A nanobody against a Bacillota nucleoside 2-deoxyribosyltransferase

The target is a nucleoside 2-deoxyribosyltransferase from Bacillota, possibly just one domain of it, and the binder is a nanobody (VHH). Nothing here has been measured: the structures and all effects on binding are computed.

Target sequence: MKAYIGIKYHHDCRNRVIIEKISSILEGAGYETSCIIRDIEKWGSVTVTPNELMEITFKEIDSSNVVVIDVTEKGVGLGIESGYAYAKGIPVYIIAKKGSEISNTMLGISKKVLIYEQLEDIETMFNG

Starting nanobody: QVQLQESGGGLVQPGGSLRLSCAASGFTVRTYVMNWVRQAPGEGREWVSSIIGQRGATYYADSVKGRFTIARDNVKNTLYLLMDSLKSDDTAVYYCARANIAELGNYRYFDSWGQGTQVTVSS

Here is the predicted structure of the unmutated complex.
Amino acid sequence: MKAYIGIKYHHDCRNRVIIEKISSILEGAGYETSCIIRDIEKWGSVTVTPNELMEITFKEIDSSNVVVIDVTEKGVGLGIESGYAYAKGIPVYIIAKKGSEISNTMLGISKKVLIYEQLEDIETMFNG
Amino acid sequence: QVQLQESGGGLVQPGGSLRLSCAASGFTVRTYVMNWVRQAPGEGREWVSSIIGQRGATYYADSVKGRFTIARDNVKNTLYLLMDSLKSDDTAVYYCARANIAELGNYRYFDSWGQGTQVTVSS
């Protein structure tokens, strides 16, 4: 089982701890994880052209059993990734920190939504 | 302290209408998944409707779609269920329930419940 992680990119990688925690939680639930920021951009040490980045992104989503999209911070890329997964019939799981605005378009393509107070709450999305 | 209090139930004839209310305290209804769940005598719980997100995306069980409307008033911190075209099969105790998770087609993770309000549809 493979899970694609979508989350806002920060060039200073200030959300690296969050990405690593989400990855750990999904791996503990039995998923291999894919994250473009971690795996392709290598936390900003590797530069990829926009065209190559999206080609790789869609390939990673195509091979995934679920996409997990953190929408705490908005991004056009998250909408593109989520919409692509939805069109391919890949389940879209939305996670968001409590208090975040979750757009109706994201809700409309989601199979499961979690409003988390702490990242460990994500485990509940995979408990049966 | 989280509290949910339902009201507005009663006896109604088939085809009639009711509006249920759920007053919430200790949290803001807009920041959670808010739900209506019902339980008929001798039956398990049946999910009825949910409202999620800033703009209030709404979801309904097939059995009530087109007849029931979930709504919320963020100023009054209150959840509503507007029930039209009521049938005898709608007879149940109706509960307001809070969750931080929503799964379309599988509603089982509620962290807080109200006491319930009885709706009776009798011919």
């Amino acid at each position: 089982m493979k899970a694609y992680i979508g989350i806002k990119y920060h060039h200073d990688c200030r959300n690296r701890v969050i990405i690593e925690k989400i990855s750990s939680i999904l791996e503990g639930a039995g998923y291999e994880t894919s994250c473009i920021i971690r795996d392709i951009e290598k936390w900003g040490s590797v530069t990829v052209t926009p065209n190559e980045l999206m080609e790789i992104t869609f390939k990673e989503i195509d091979s995934s059993n679920v996409v997990v999209i953190d929408v705490t911070e908005k991004g056009v890329g998250l909408g593109i990734e989520s919409g692509y997964a939805y069109a391919k019939g890949i389940p879209v799981y939305i996670i968001a920190k409590k208090g975040s605005e979750i757009s109706n378009t994201m809700l409309g393509i989601s199979k499961k939504v979690l409003i988390y107070e702490q990242l460990e709450d994500i485990e509940t999305m995979f408990n049966g | 302290q989280v509290q949910l209090q339902e009201s507005g139930g009663g006896l109604v004839q088939p085809g009639g209408s009711l509006r249920l209310s759920c007053a919430a305290s200790g949290f803001t209804v807009r920041t959670y998944v808010m739900n209506w769940v019902r339980q008929a005598p001798g039956e398990g719980r049946e999910w009825v409707s949910s409202i999620i997100g800033q703009r209030g995306a709404t979801y309904y069980a097939d059995s009530v779609k087109g007849r029931f409307t979930i709504a919320r008033d963020n100023v009054k911190n209150t959840l509503y269920l507007l029930m039209d075209s009521l049938k005898s099969d709608d007879t149940a105790v109706y509960y307001c329930a809070r969750a931080n998770i929503a799964e379309l087609g599988n509603y089982r993770y509620f962290d807080s419940w109200g006491q319930g309000t009885q709706v009776t549809v009798s011919s």

The site centres on the target strand K112 to I115, flanked by helices carrying L107, T124 and M125 and loops carrying K98, E101 and E117. Numbering is sequential along each chain and follows no antibody scheme.

In the starting design, our first reference, CDR3 lies along that strand, with binder N100, A102 and L104 making backbone hydrogen bonds to target I115, V113 and K111. From CDR1, Y32 bonds to target K98 and E117, while CDR2 rests against target E101, N104 and L107. A variant replaces the reference only when predicted to bind better.

Trial 1. With T31I/I101V, the nanobody is predicted to bind far worse. In the reference, binder T31 grazes target K98 and I115, and binder I101 sits against target L114 and M125. The variant cannot be placed reliably. Valine may leave that hydrophobic patch underfilled, but either substitution could be responsible.

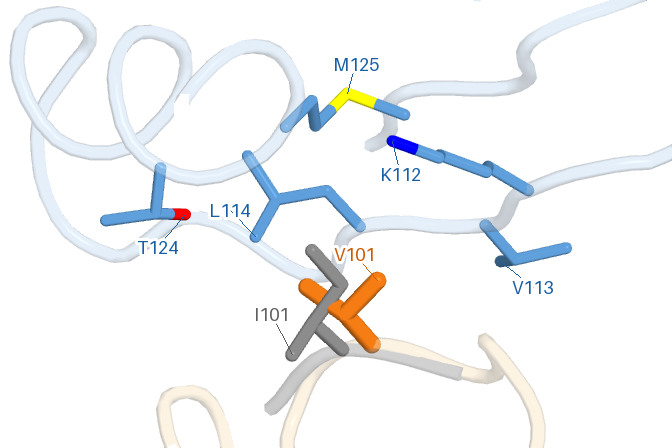
Binder I101V beside target K112, V113, L114, T124 and M125, with the old side chain gray, the new one orange and target residues blue. Here and below, any dashes link polar atoms that lie close in one sampled model; the text counts only contacts that most of the models share.

Trial 2. The computed effect of Q54R on binding is strongly unfavorable. Binder Q54, in CDR2, lies against target E101, so arginine looks like a natural salt-bridge partner. Yet no dependable complex emerges. Its length may be hard to accommodate, though there are no new contacts to test that idea against.

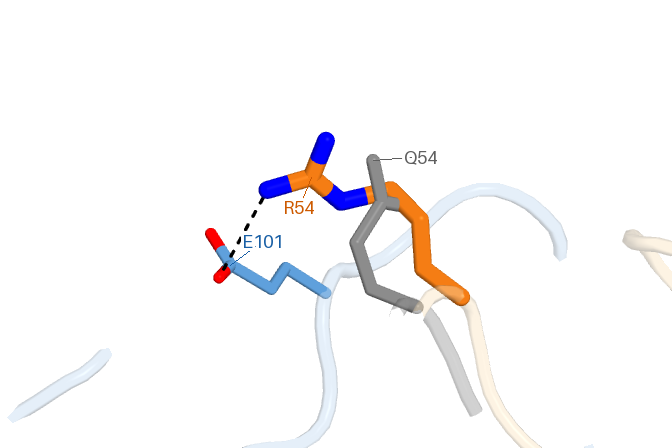
Binder Q54R beside target E101.

Trial 3. Should Q54S/A102F be adopted, the target is expected to be held far more tightly. Binder F102 keeps the backbone bond to target V113 and now packs against that valine too, while binder S54 only brushes target E101. Binder I52 also reaches target V113, and binder R55 gains a salt bridge to target E101, albeit near the like charge of target K74. The backbone bond from binder L104 to target K111 is lost. Better burial of the valine plausibly helps, but the two substitutions cannot be separated. Both carry forward into the new reference.

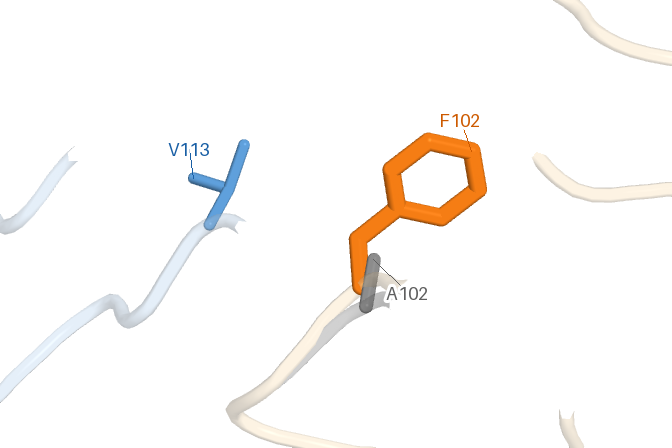
Binder A102F beside target V113.

Trial 4. As for Y32W/F102V, the modelled nanobody ends up binding far worse, with no trustworthy placement. Tryptophan lacks the hydroxyl of binder Y32, the partner of target K98 and E117, and valine removes the ring that covers target V113. Either loss might be enough.

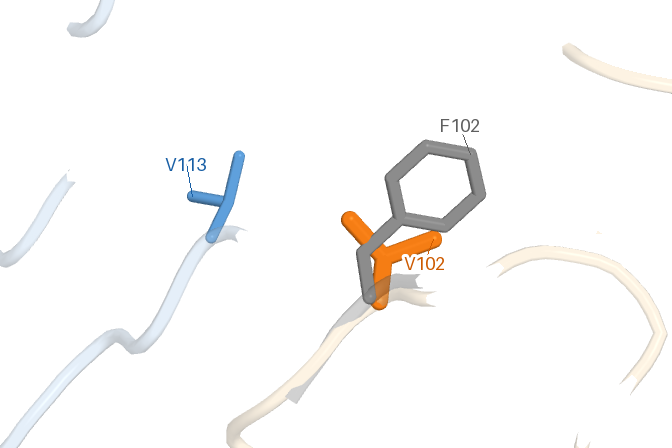
Binder F102V beside target V113.

Trial 5. N100L/R108K has an unfavorable predicted effect on binding. Binder L100 retains the backbone bond to target I115 but puts a hydrocarbon against target E117, and binder K108 gives up the arginine's faint contact with target G128. CDR1 also rearranges its contacts, with Y32 losing its hydrogen bond to target K98. Leucine beside a carboxylate is a reasonable suspect, though this pair cannot establish that.

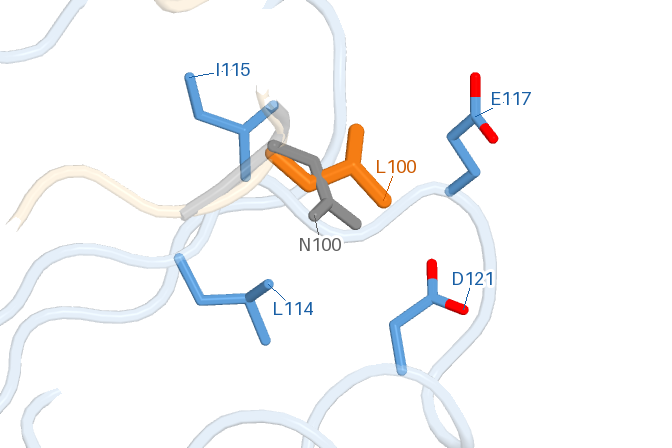
Binder N100L among target L114, I115, E117 and D121.

Trial 6. With Y107M in place, the target is predicted to be held more tightly. Neither tyrosine nor methionine at this CDR3 position makes a lasting contact with the target, so the contacts do not explain the gain. An indirect effect on loop shape is possible. The reference becomes Q54S/A102F/Y107M.

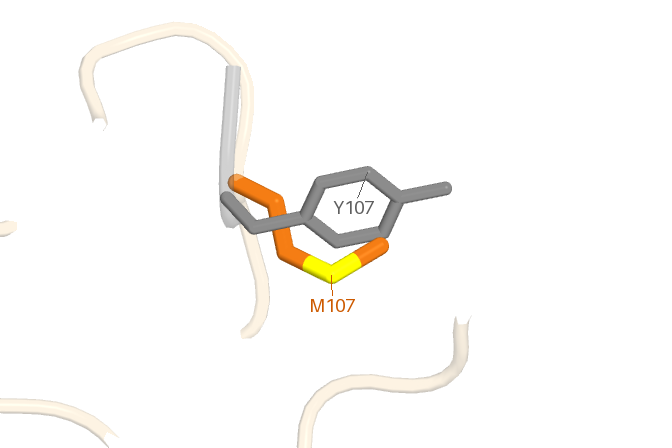
Binder Y107M, with no target residue near enough to draw.

Trial 7. With R108K, predicted binding ends up about where it was. In this reference, binder R108 hydrogen-bonds to the backbone of target N127 and leans on target G128, whereas lysine merely skims the glycine. These contacts at the end of the target chain seem to be worth little, at least while the positive charge remains. The reference keeps arginine.

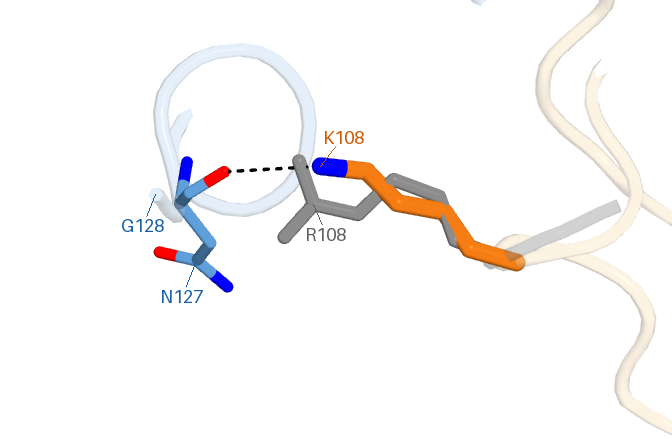
Binder R108K beside target N127 and G128.

Trial 8. The modelled effect of F102E/Y109F is strongly unfavorable. The reference has binder F102 against target V113 and binder Y109 hydrogen-bonded to target K112, while the variant has no convincing bound arrangement. Glutamate would bring charge to a hydrophobic contact and phenylalanine would remove the bonding hydroxyl, so both may contribute.

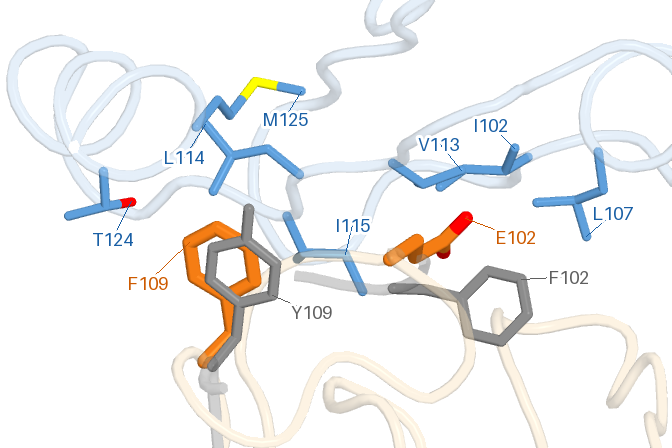
Binder F102E/Y109F laid onto the earlier design's pose, with target I102, L107, V113, L114, I115, T124 and M125.

Trial 9. Should F102Y be adopted, the predicted hold on the target weakens. The backbone bond to target V113 survives, but the packing against it does not. Since the only addition is a hydroxyl, this spot appears to prefer a wholly nonpolar ring.

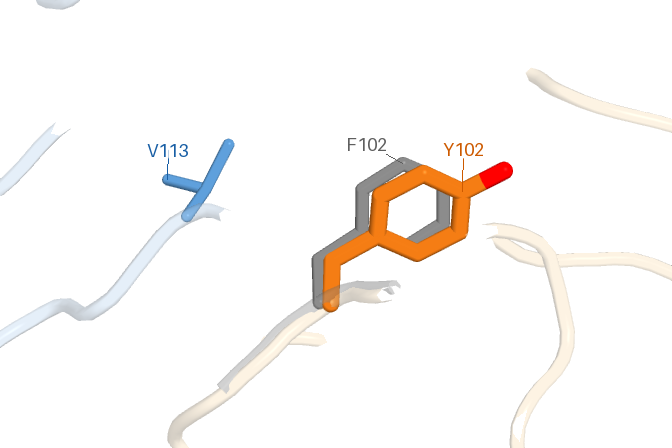
Binder F102Y beside target V113.

Trial 10. As for I101T, the nanobody is expected to bind worse. Binder I101 nestles among target K112, L114, T124 and M125, but threonine makes only glancing contact with target V113, L114 and T124. New packing of binder N100 against target L114 does not compensate. A smaller, more polar side chain probably fills this largely hydrophobic patch poorly, which is also compatible with the valine result in trial 1.

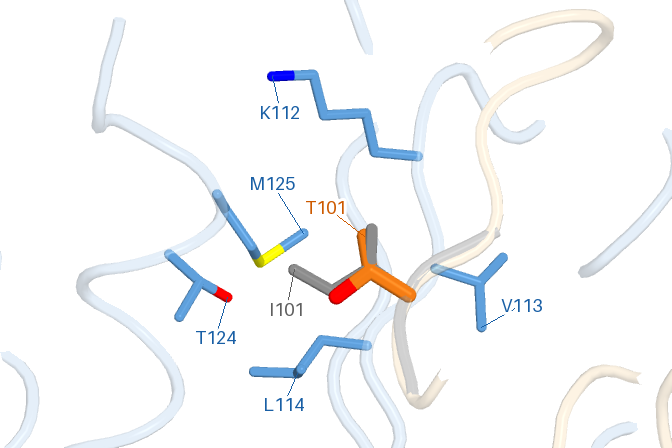
Binder I101T among target K112, V113, L114, T124 and M125.

Trial 11. Y59D comes out as unfavorable for computed binding. Binder Y59, in CDR2, only just reaches target L107, and aspartate has no persistent contact. Binder S54 gains bonds to the backbone of target G99 and S100, but binder I52 leaves target V113 and binder E103 loses its salt bridge to target K112. The tyrosine may matter mainly by supporting its neighbours.

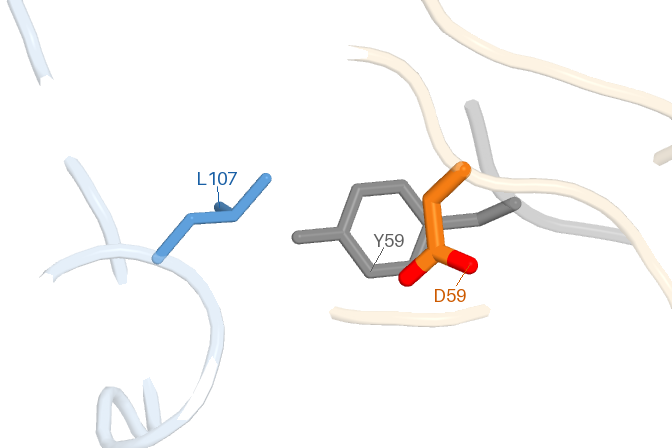
Binder Y59D beside target L107.

Trial 12. If N100E is introduced, the target is expected to be held more weakly. The backbone bond to target I115 persists, but the new carboxylate lies close to target D121. Repulsion could explain the wider loosening: binder Y32 loses its bond to target E117, and binder I101 and E103 lose their packing and salt bridge, respectively, with target K112.

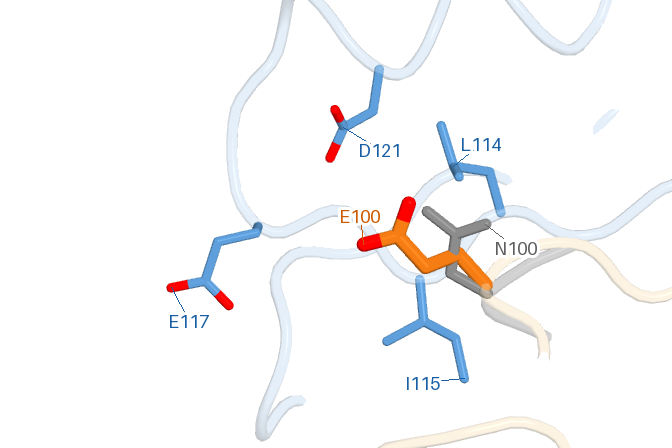
Binder N100E among target L114, I115, E117 and D121.

Trial 13. With Y59P, modelled binding ends up worse. The light touch on target L107 disappears, as do the packing of binder I52 against target V113, that of binder I101 against target K112, and the bond from binder Y32 to target E117. Proline may distort the local backbone, though loss of the supporting ring would account for both this and the aspartate result.

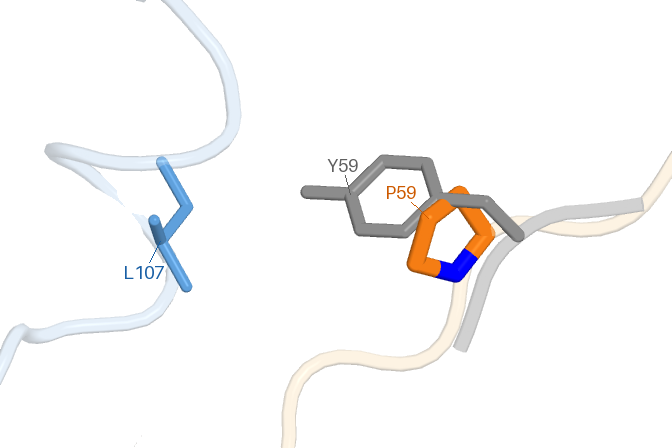
Binder Y59P beside target L107.

Trial 14. The predicted effect of Y59R/N100Y is strongly unfavorable. Binder R59 gains hydrogen bonds to the backbone of target L107, G108 and S110, and binder S54 to that of target G99 and S100. However, binder Y100 loses the backbone pairing with target I115, and binder Y32 lets go of target K98 and E117. Extra CDR2 bonds apparently cannot replace those anchors. The bulk of the new tyrosine may be the cause, but it is not tested alone.

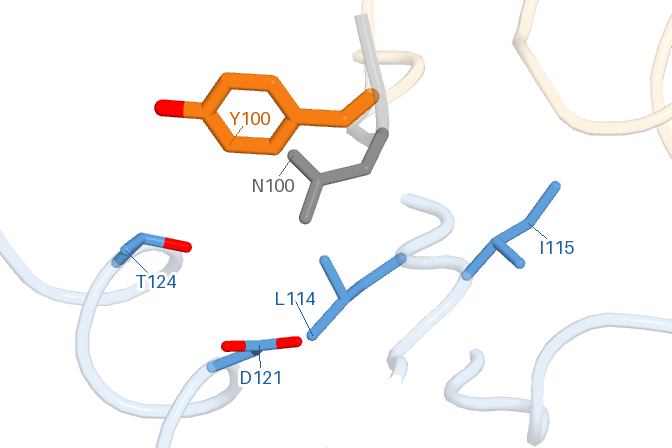
Binder N100Y among target L114, I115, D121 and T124.

Trial 15. Should F102Y/E103D be adopted, the computed hold on the target becomes far weaker. Binder Y102 again keeps its backbone bond to target V113 without the packing. Binder D103 preserves both packing and salt bridge with target K112. The drop exceeds that for F102Y alone, suggesting a cost for the shorter acid that the contacts do not reveal.

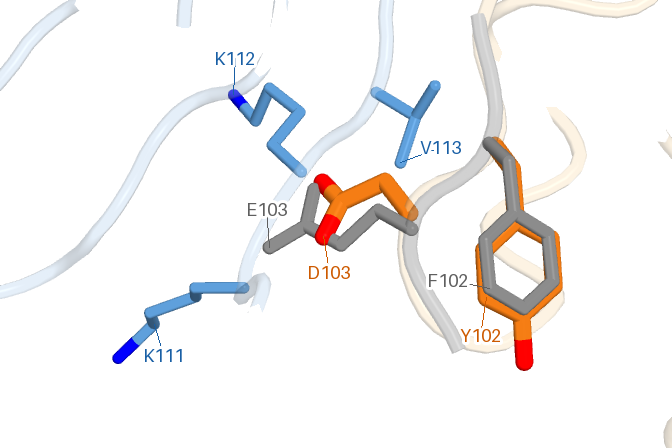
Binder F102Y/E103D beside target K111, K112 and V113.

Trial 16. As for Y59L, the nanobody is predicted to bind far worse. Leucine finds no stable target contact, binder I52 and F102 both stop packing against target V113, and binder R108 approaches the like charge of target K112. Hydrophobicity alone thus seems unable to replace the tyrosine, whose ring may help organize the packing around that valine.

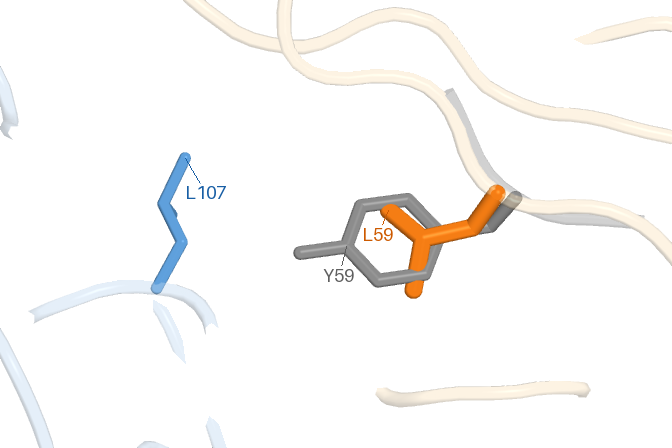
Binder Y59L beside target L107.

Trial 17. V33L/R108L has a strongly unfavorable effect on modelled binding. Binder residue 33 grazes target I115 either way, while binder L108 stays against target G128 without the bond to target N127. Binder Y32 loses its bond to target K98, and binder E103 its salt bridge to target K112. Since R108K sheds the same N127 bond harmlessly, crowding at binder position 33 or the lost positive charge is a likelier cause.

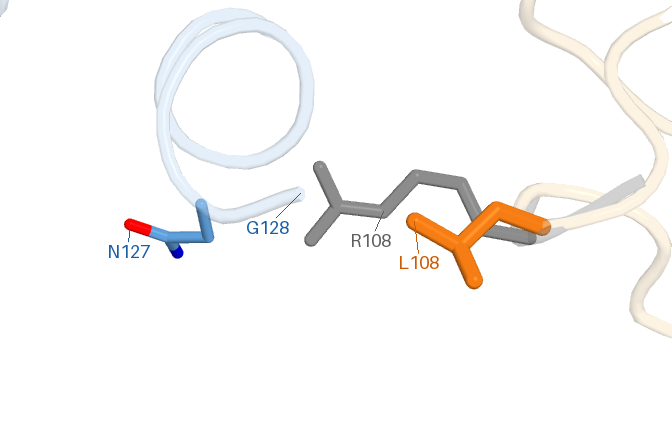
Binder R108L beside target N127 and G128.

Trial 18. With N100L alone, the target is predicted to be held more weakly. Leucine again keeps the backbone bond to target I115 and presses against target E117, while target K112 loses its packing with binder I101 and its salt bridge with binder E103. This supports leucine as the liability in trial 5. A small, neutral, polar residue seems best suited to this acidic corner.

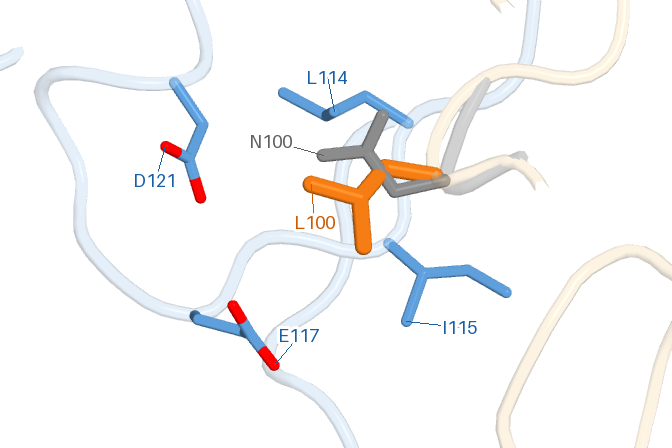
Binder N100L among target L114, I115, E117 and D121.

The best design of the series is Q54S/A102F/Y107M, from trial 6. It is predicted to bind far better than the start, and its interface is modelled with confidence.

Final nanobody: QVQLQESGGGLVQPGGSLRLSCAASGFTVRTYVMNWVRQAPGEGREWVSSIIGSRGATYYADSVKGRFTIARDNVKNTLYLLMDSLKSDDTAVYYCARANIFELGNMRYFDSWGQGTQVTVSS

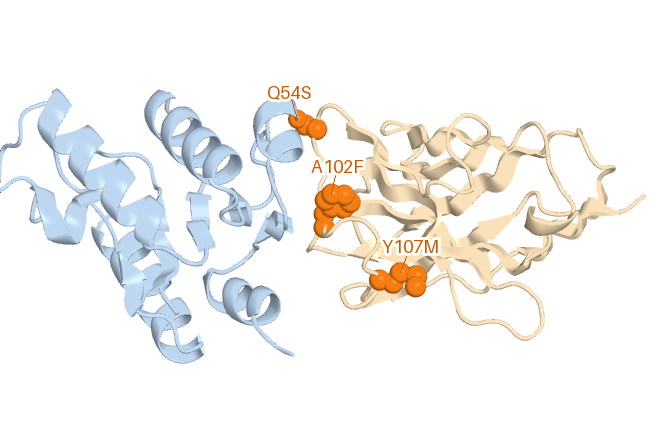
The whole final complex, with the target pale blue, the binder pale orange and side chains that differ from the start as orange spheres.

Against this target, the predictions favor a CDR3 whose backbone pairs with target V113 and I115. Along that stretch of the binder, they favor a compact neutral N100, a hydrophobic I101 over target L114 and M125, a nonpolar aromatic F102 on target V113, and probably glutamate over aspartate at 103 for target K112. Around this core, binder Y32 bonds to target K98 and E117, binder I52 covers target L107 and V113, binder R55 pairs with target E101, and binder Y109 bonds to target K112.

At the binder's periphery, they favor Y59 and M107 despite little or no direct contact, and S54 in company with F102, while position 108 accepts arginine or lysine. They disfavor acidic or bulky hydrophobic residues at binder position 100, smaller or more polar ones at 101 and 102, arginine at 54, and new hydrogen bonds gained at the expense of the strand pairing and the Y32 anchor.